# A minibinder against the GATase domain of cobyric acid synthase

The binder covered a surface formed by a loop and a neighbouring helix on the cobBQ-type GATase domain of cobyric acid synthase from Methylobacterium nodulans. The loop offered exposed backbone, a proline and an arginine, while the helix ran from acidic residues through a small hydrophobic patch to a pair of arginines.

Target sequence: ARVIAVPVLPRIANFDDLDPLRAEPGVSVVLVEPGRPLPAEADLVLLPGSKTTIADLIAFRAEGWDIDLAAHVRRGGRVLGLCGGYQMLGRRIEDPHGIEGEVRAVDGLGLLDVVTVMTPDKRLAAVTGASLPDETPFCGYEMHLGETRGPDAARPLLRFADGRPDGAVSADGRVCGTYVHGLFADDRQ

Starting binder, 85 residues: GEELRKRMENLEEDLDHYALSYQDLREVRRAEAEAGGDDADLRRERAQIEDEIRRLKAFIRRNAARIAREAPEFARRVEARLEAQ

In silico complex, binder last:
């Protein structure tokens, strides 16, 4: 059985993305409430999207979850970040327009070599494509509240049908992020 | 009450993480000794674990202090466990 730990942050977005995983046999989704450490038995830590990424990252650190996550990765665990969760995994999040409030920049969790700049332009589009490297088909939708760039984005997690890449994968392949929601309705973890 | 019980249970789980990190540290130190101290990867892993332990210790102390008035014996037991490693 696979254990997927999902830290519950104050402003989680798209929480229903998890429903197909909860229905999957052989998969146990553990919603980790504030105050509790990330379970040591987790195979995957999934950082969901957030309506307020910088504030939720600050809350994430206040829970000590950044310490737990670093140990998880050191022990060979895997990490997936969706949208705001993807942004949190990078080296830095910059919010020059103050979209999320007074904090204009914050260091990320440092698990992906990327930097996010928050932009006021929202992008929401239905998309299809394939997850890499296996080229497994997916359907979903992209939602952008920023642009994420850096060396790990040269290893995209997904490729859209129109050829555009999305997401990033760490050098050792264990930490991934993407802006695409709805992946679990058609794909397996 | 129930909130206090949850905080104590969460701290117990944090202490389990702390003990596990110390177990990892002992294993890496043993591996370093067997390699004669010449393995740069093992030295980096040891430093990472030492940082994890230091940060987790501080986190546990801070959270134990928040409940020390309501559960002073538990808070003292937490401190003893942190120092025993």
């Amino acid at each position: 059985a696979r254990v997927i730990a999902v830290p519950v942050l104050p402003r989680i977005a798209n929480f229903d993305d998890l429903d197909p995983l909860r229905a999957e046999p052989g998969v146990s989704v553990v919603l980790v409430e504030p105050g509790r450490p990330l379970p040591a038995e987790a195979d995957l830590v999934l950082l969901p999207g957030s309506k307020t990424t910088i504030a939720d990252l600050i809350a994430f650190r206040a829970e000590g979850w950044d310490i737990d996550l670093a140990a998880h990765v050191r022990r060979g665990g895997r990490v997936l970040g969706l949208c705001g969760g993807y942004q949190m995994l990078g080296r830095r999040i910059e919010d020059p327009h103050g979209i999320e409030g007074e904090v204009r920049a914050v260091d990320g969790l440092g698990l992906l070599d990327v930097v996010t700049v928050m932009t006021p332009d929202k992008r929401l589009a239905a998309v299809t494509g394939a997850s890499l490297p296996d080229e497994t088909p997916f359907c979903g939708y992209e939602m952008h509240l920023g642009e994420t760039r850096g060396p790990d984005a040269a290893r995209p997690l997904l490729r859209f049908a129109d050829g555009r890449p999305d997401g990033a994968v760490s050098a050792d392949g264990r930490v991934c992020g993407t802006y695409v929601h709805g992946l679990f309705a058609d794909d397996r973890q | 009450g129930e909130e206090l019980r949850k905080r104590m249970e969460n701290l117990e789980e944090d202490l389990d993480h702390y003990a596990l990190s110390y177990q990892d540290l002992r294993e890496v130190r043993r591996a370093e000794a067997e390699a004669g101290g010449d393995d740069a990867d093992l030295r980096r892993e040891r430093a990472q674990i030492e940082d994890e332990i230091r940060r987790l210790k501080a986190f546990i102390r801070r959270n134990a202090a928040r409940i020390a008035r309501e559960a002073p014996e538990f808070a003292r037991r937490v401190e003893a466990r942190l120092e025993a490693q």

The binder's first helix ran from the target loop, Gly35 to Ala40, to target Arg74 and Arg75. Its second helix followed the target from Glu63 to Arg74. All structures and binding effects described here were computed, and none was measured. Each variant was compared with its parent sequence, the best design at that point.

## Contacts along both binder helices

H17V+D24E+L56V was predicted to be highly detrimental to binding. Binder His17 had hydrogen bonded to the backbone of target Leu38, Asp24 had paired with target Arg74 and Arg75, and Leu56 had grazed target Ile67. The variant could not be placed reliably on the target, and no single change could be blamed.

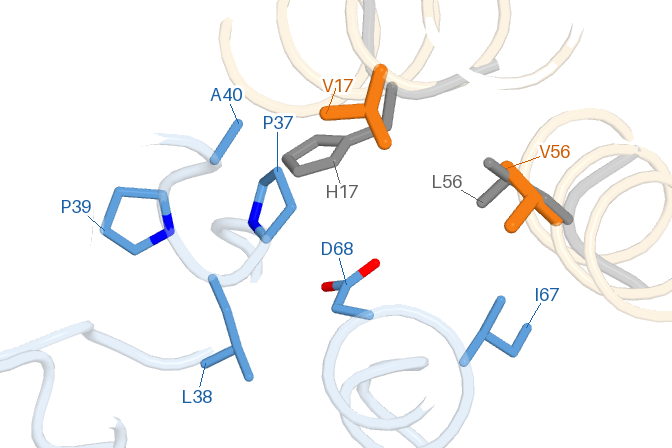
H17V and L56V overlaid on the parent pose, with old side chains gray, new ones orange and target residues, including Pro37, Leu38 and Ile67, blue. In every panel, a dashed line is a polar contact in that particular model; the description keeps to bonds found in a majority of the models.

From the modelling, L20I+S21L+R55Q seemed to leave affinity much lower. Binder Leu20 and Ser21 had lain beside target Arg75, while Arg55 had formed a salt bridge with target Asp66 and rested on Ile67. Neutral glutamine cannot keep that bridge, which may have contributed, but no dependable complex emerged to show it.

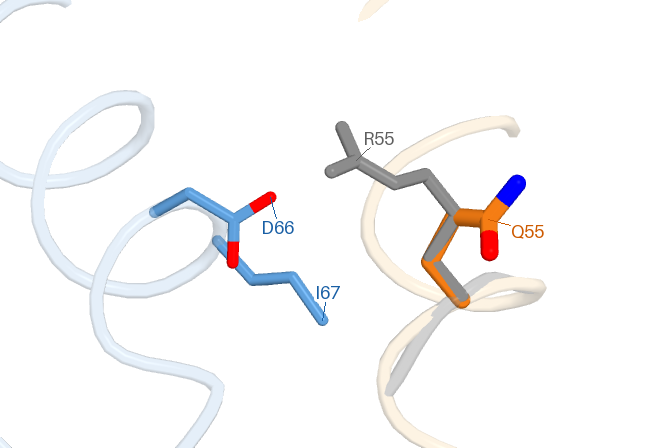
R55Q overlaid on the parent pose beside target Asp66 and Ile67.

Calculations on D16H suggested poorer binding. Binder Asp16 had made no lasting contact, and histidine only brushed target Ala40. In the second helix, Gln48 left target Arg74, and Glu52 moved from target Ala71 to Ile67. These small rearrangements did not clearly explain the loss.

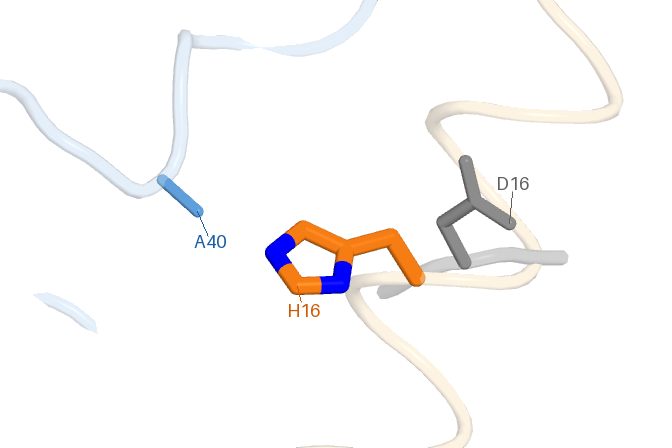
D16H beside target Ala40.

N10L left the design a far weaker predicted binder. Binder Asn10 had lain against target Gly35 and Arg36 and hydrogen bonded to the Gly35 backbone. Leucine is similar in size but its side chain cannot make that bond, a plausible reason why no convincing binding mode was found.

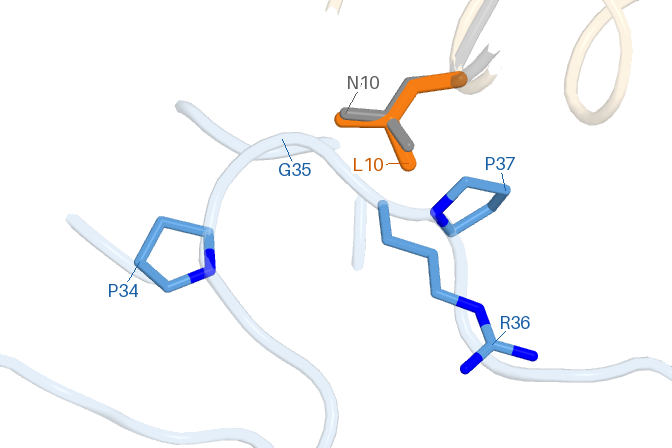
N10L overlaid on the parent pose near target Gly35, Arg36 and Pro37.

The H17N+Q23R+F59L variant was modelled as engaging the target more strongly than the parent sequence did. Binder Asn17 only skimmed the loop that histidine had gripped, and Leu59 touched target Glu63 and Gly64 more lightly than phenylalanine had. Arg23, replacing a glutamine with no regular partner, brought a positive charge near target Arg75. The contacts thus offered no clear reason for the gain. All three changes were carried forward.

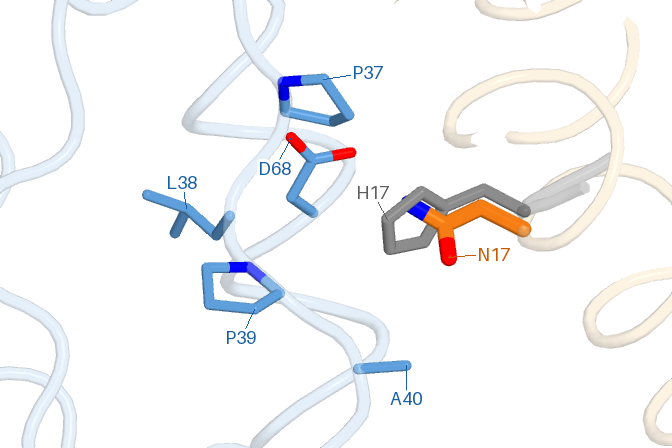
H17N beside target Pro37, Leu38, Ala40 and Asp68.

## The target helix and its arginine pair

For S21Q, the predicted outcome was a large loss of affinity. Binder Ser21 had lightly touched target Arg74 and Arg75, and glutamine grazed Ala71 and Arg75. The binder shifted, breaking the bond from Asn10 to target Gly35 and the salt bridge from Glu13 to target Arg36. The longer side chain may not have fitted the original arrangement.

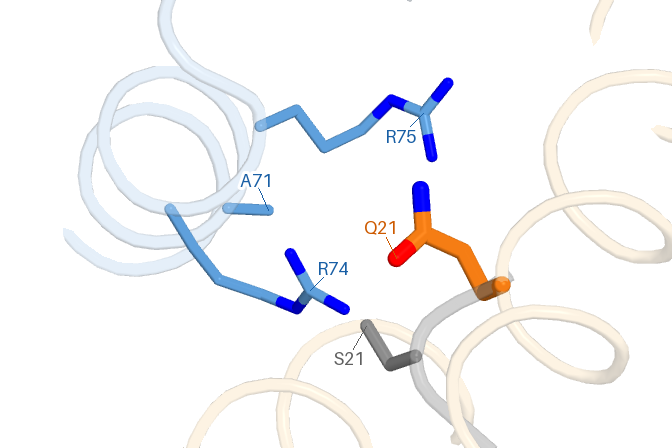
S21Q beside target Ala71, Arg74 and Arg75.

D24Y+E45M+R55W was expected to be very harmful to binding. It removed the binder charges that had paired with target Arg74, Arg75 and Asp66, along with a glutamate at the edge of Arg74. Lost salt bridges or added bulk could have been responsible, but the variant's position remained uncertain.

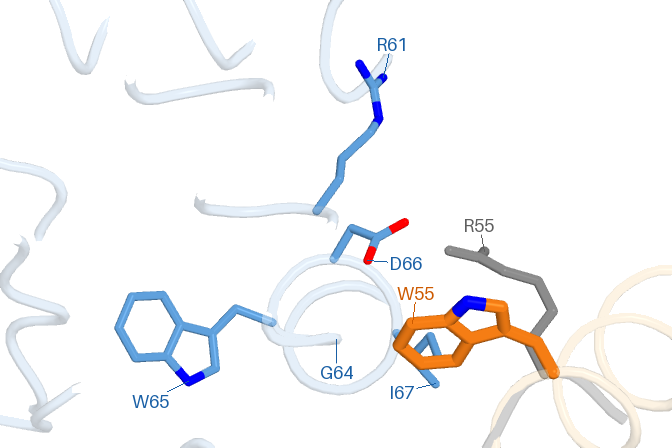
R55W overlaid on the parent pose near target Gly64, Asp66 and Ile67.

E52A appeared to leave computed affinity far lower. Binder Glu52, in the second helix, had rested against target Ile67 while forming a salt bridge with Arg74. Alanine has neither that reach nor that charge, which probably explained the lack of a well-defined complex.

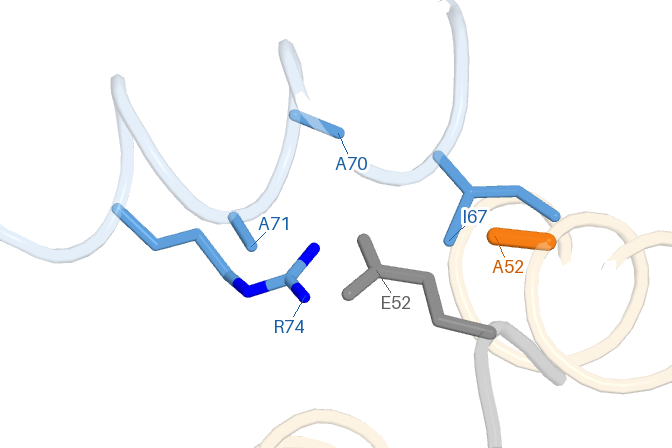
E52A beside target Ile67, Ala71 and Arg74.

## The target loop and the span to the helix

Evaluation of E13A pointed to much poorer predicted binding. Binder Ala13 still lay against target Pro37, and an unfavourable approach to target Glu41 was gone, but so was the salt bridge with Arg36. That attraction apparently outweighed the nearby repulsion.

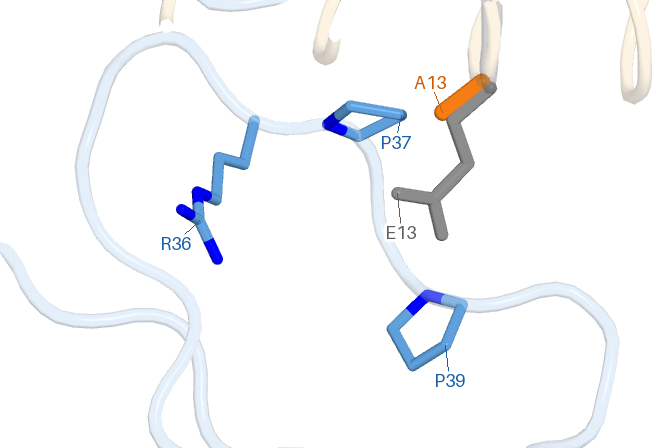
E13A beside target Arg36, Pro37 and Pro39.

D14I+D24F+E52W made the design a much weaker binder in the calculations. All three new side chains found partners: Ile14 kept the contact with target Pro37, Phe24 met target Ala71 and Arg74, and Trp52 covered target Ile67 and Ala70. The salt bridges from binder positions 24 and 52 were lost, however. Hydrophobic contact seemed a poor substitute, even with binder Glu27 and Glu45 newly pairing with Arg74.

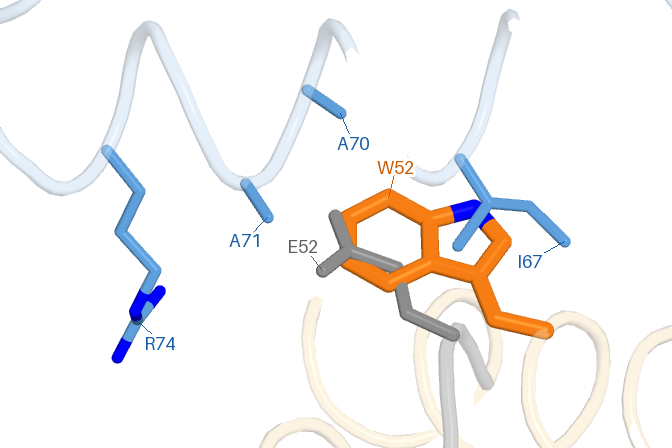
E52W beside target Ile67, Ala70 and Arg74.

The N10D variant was predicted to engage the target far less strongly than the parent sequence, and it had no trustworthy placement. Aspartate keeps the shape of asparagine but swaps its donor amide for a negative charge. Together with N10L, this suggested that binder position 10 needed to donate a hydrogen bond to the backbone of target Gly35.

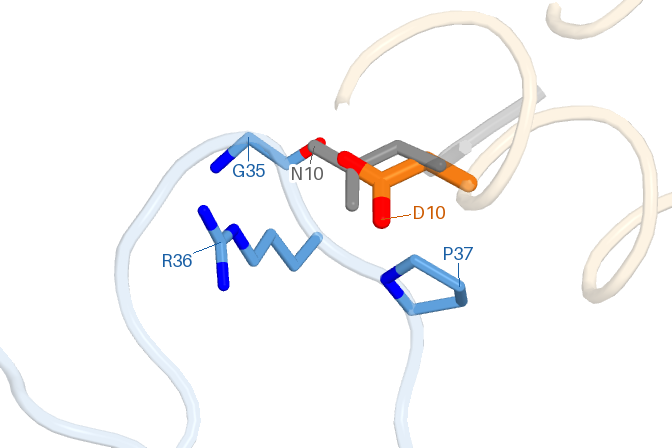
N10D beside target Gly35, Arg36 and Pro37.

For N10A+L20W+R23W, the prediction was a steep drop in affinity. The variant removed the amide that bonded to target Gly35 and put large rings at two binder positions near target Arg75. No reliable structure resulted. Losing Asn10 could have been enough, so the tryptophans could not be judged separately.

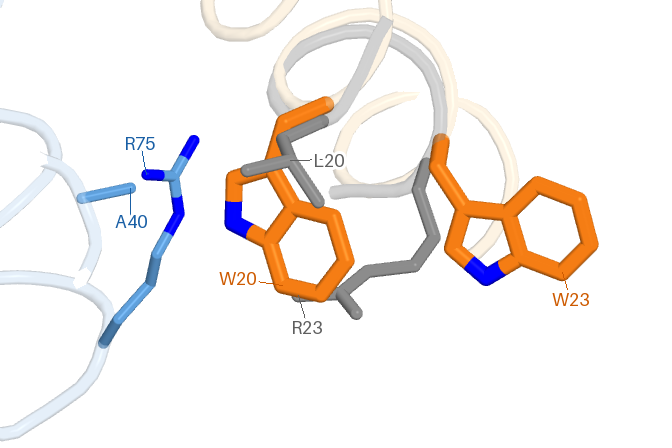
L20W and R23W overlaid on the parent pose near target Ala40 and Arg75.

D14H was predicted to benefit binding. Binder Asp14 had sat against target Pro37, close to the like charge of target Asp68. Histidine kept the proline contact, removed that repulsion and added a hydrogen bond to the backbone of target Gly35. Either the charge relief or the new bond could have produced the gain, and the change joined the parent sequence.

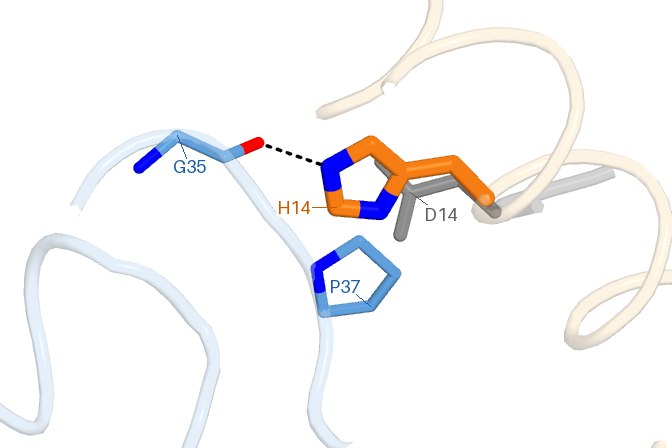
D14H beside target Gly35 and Pro37.

## The centre of the interface and its flanks

L20F+D24L+L56A seemed to leave modelled affinity much lower. Binder Leu24 still touched target Arg74 but could not form the salt bridges with Arg74 and Arg75. Phe20 lost leucine's light contacts with target Ala40 and Arg75, and Ala56 scarcely reached target Ile67, against which Leu56 had been seated. The missing charge was a likely contributor, though it was not isolated.

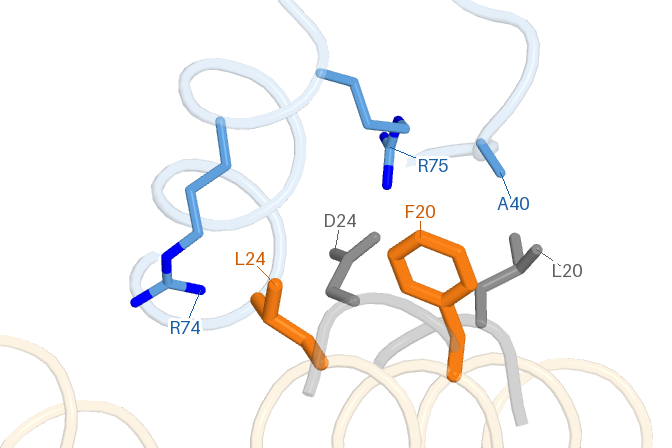
D24L and L20F beside target Ala40, Arg74 and Arg75.

Calculations on N17H suggested essentially unchanged binding. Both residues hydrogen bonded to the backbone of target Leu38 in this background, and histidine's extra contact with target Pro37 and Ala40 brought no evident advantage. This reversal hinted that H17N had not driven the earlier gain, although position 14 had changed since. Asn17 was retained.

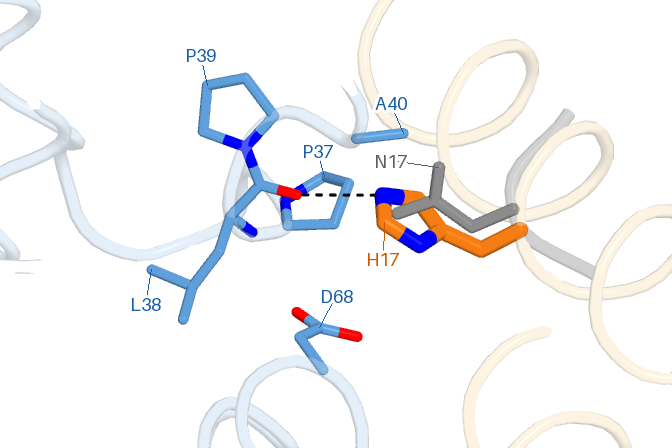
N17H beside target Pro37, Leu38 and Ala40.

E52Y gave a far weaker predicted binder with no settled position on the target. Tyrosine is large enough to reach target Ile67 but cannot form a salt bridge with Arg74. Since alanine and, in combination, tryptophan had also fared badly, binder position 52 appeared to depend on its negative charge.

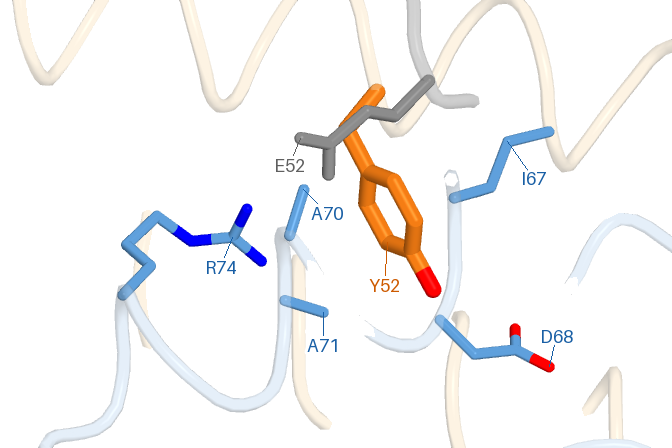
E52Y beside target Ile67, Ala71 and Arg74.

The H14R+L20K+D24E variant was computed to engage the target about as strongly as the parent sequence did. Binder Arg14 kept the contacts with target Gly35 and Pro37, adding a salt bridge with Asp68 and a bond to the Glu63 backbone. Lys20 lay against target Arg75, and Glu24 preserved both salt bridges to the arginine pair. The added contacts yielded no net gain, and the changes were not adopted.

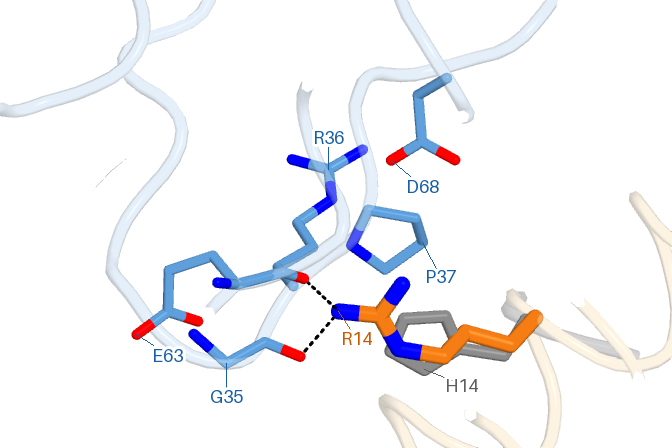
H14R beside target Gly35, Pro37, Glu63 and Asp68.

For D24A+E45Y+L59A, the expected outcome was a large loss of affinity. Binder Asp24 and Glu45 had both contacted target Arg74, whereas Leu59 had only skimmed target Glu63 and Gly64. Removing two acids beside the arginine pair was a plausible cause, but there was no credible complex to confirm it.

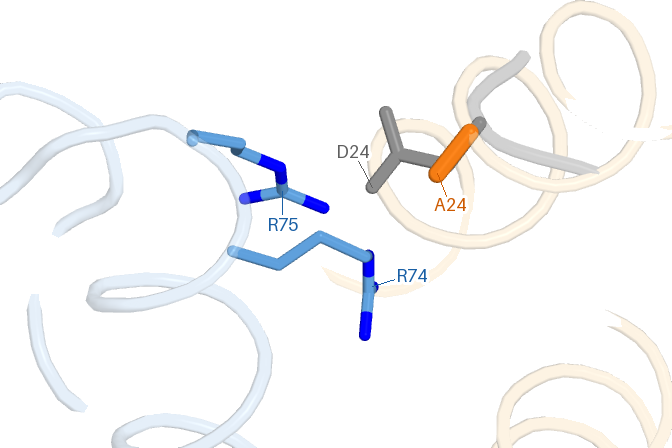
D24A overlaid on the parent pose beside target Arg74 and Arg75.

## The whole interface

The best design carried D14H+H17N+Q23R+F59L. It was predicted to bind far better than the starting binder, and its interface was modelled with confidence.

Final sequence: GEELRKRMENLEEHLDNYALSYRDLREVRRAEAEAGGDDADLRRERAQIEDEIRRLKALIRRNAARIAREAPEFARRVEARLEAQ

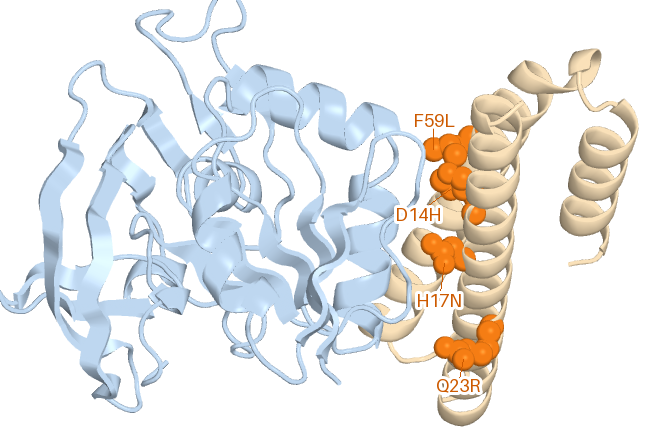
The final complex, with the target pale blue, the binder pale orange and side chains that differ from the start as orange spheres.

At the target loop, the predictions favoured polar side chains that bond to exposed backbone. These were binder Asn10 and His14 facing target Gly35, and asparagine or histidine at position 17 facing target Leu38. Arginine was also tolerated at position 14 alongside other changes, and binder Glu13 supplied a favoured partner for target Arg36.

At the target helix, they favoured acids facing the arginine pair: glutamate at binder position 52 and probably aspartate or glutamate at position 24, which was only changed in combination. Binder Arg55 and Leu56 covered target Asp66 and Ile67, although their value also rested on combined changes. The predictions argued against an acid at binder position 10 or 14, histidine at 16, glutamine at 21, and trading salt bridges for hydrophobic or aromatic side chains.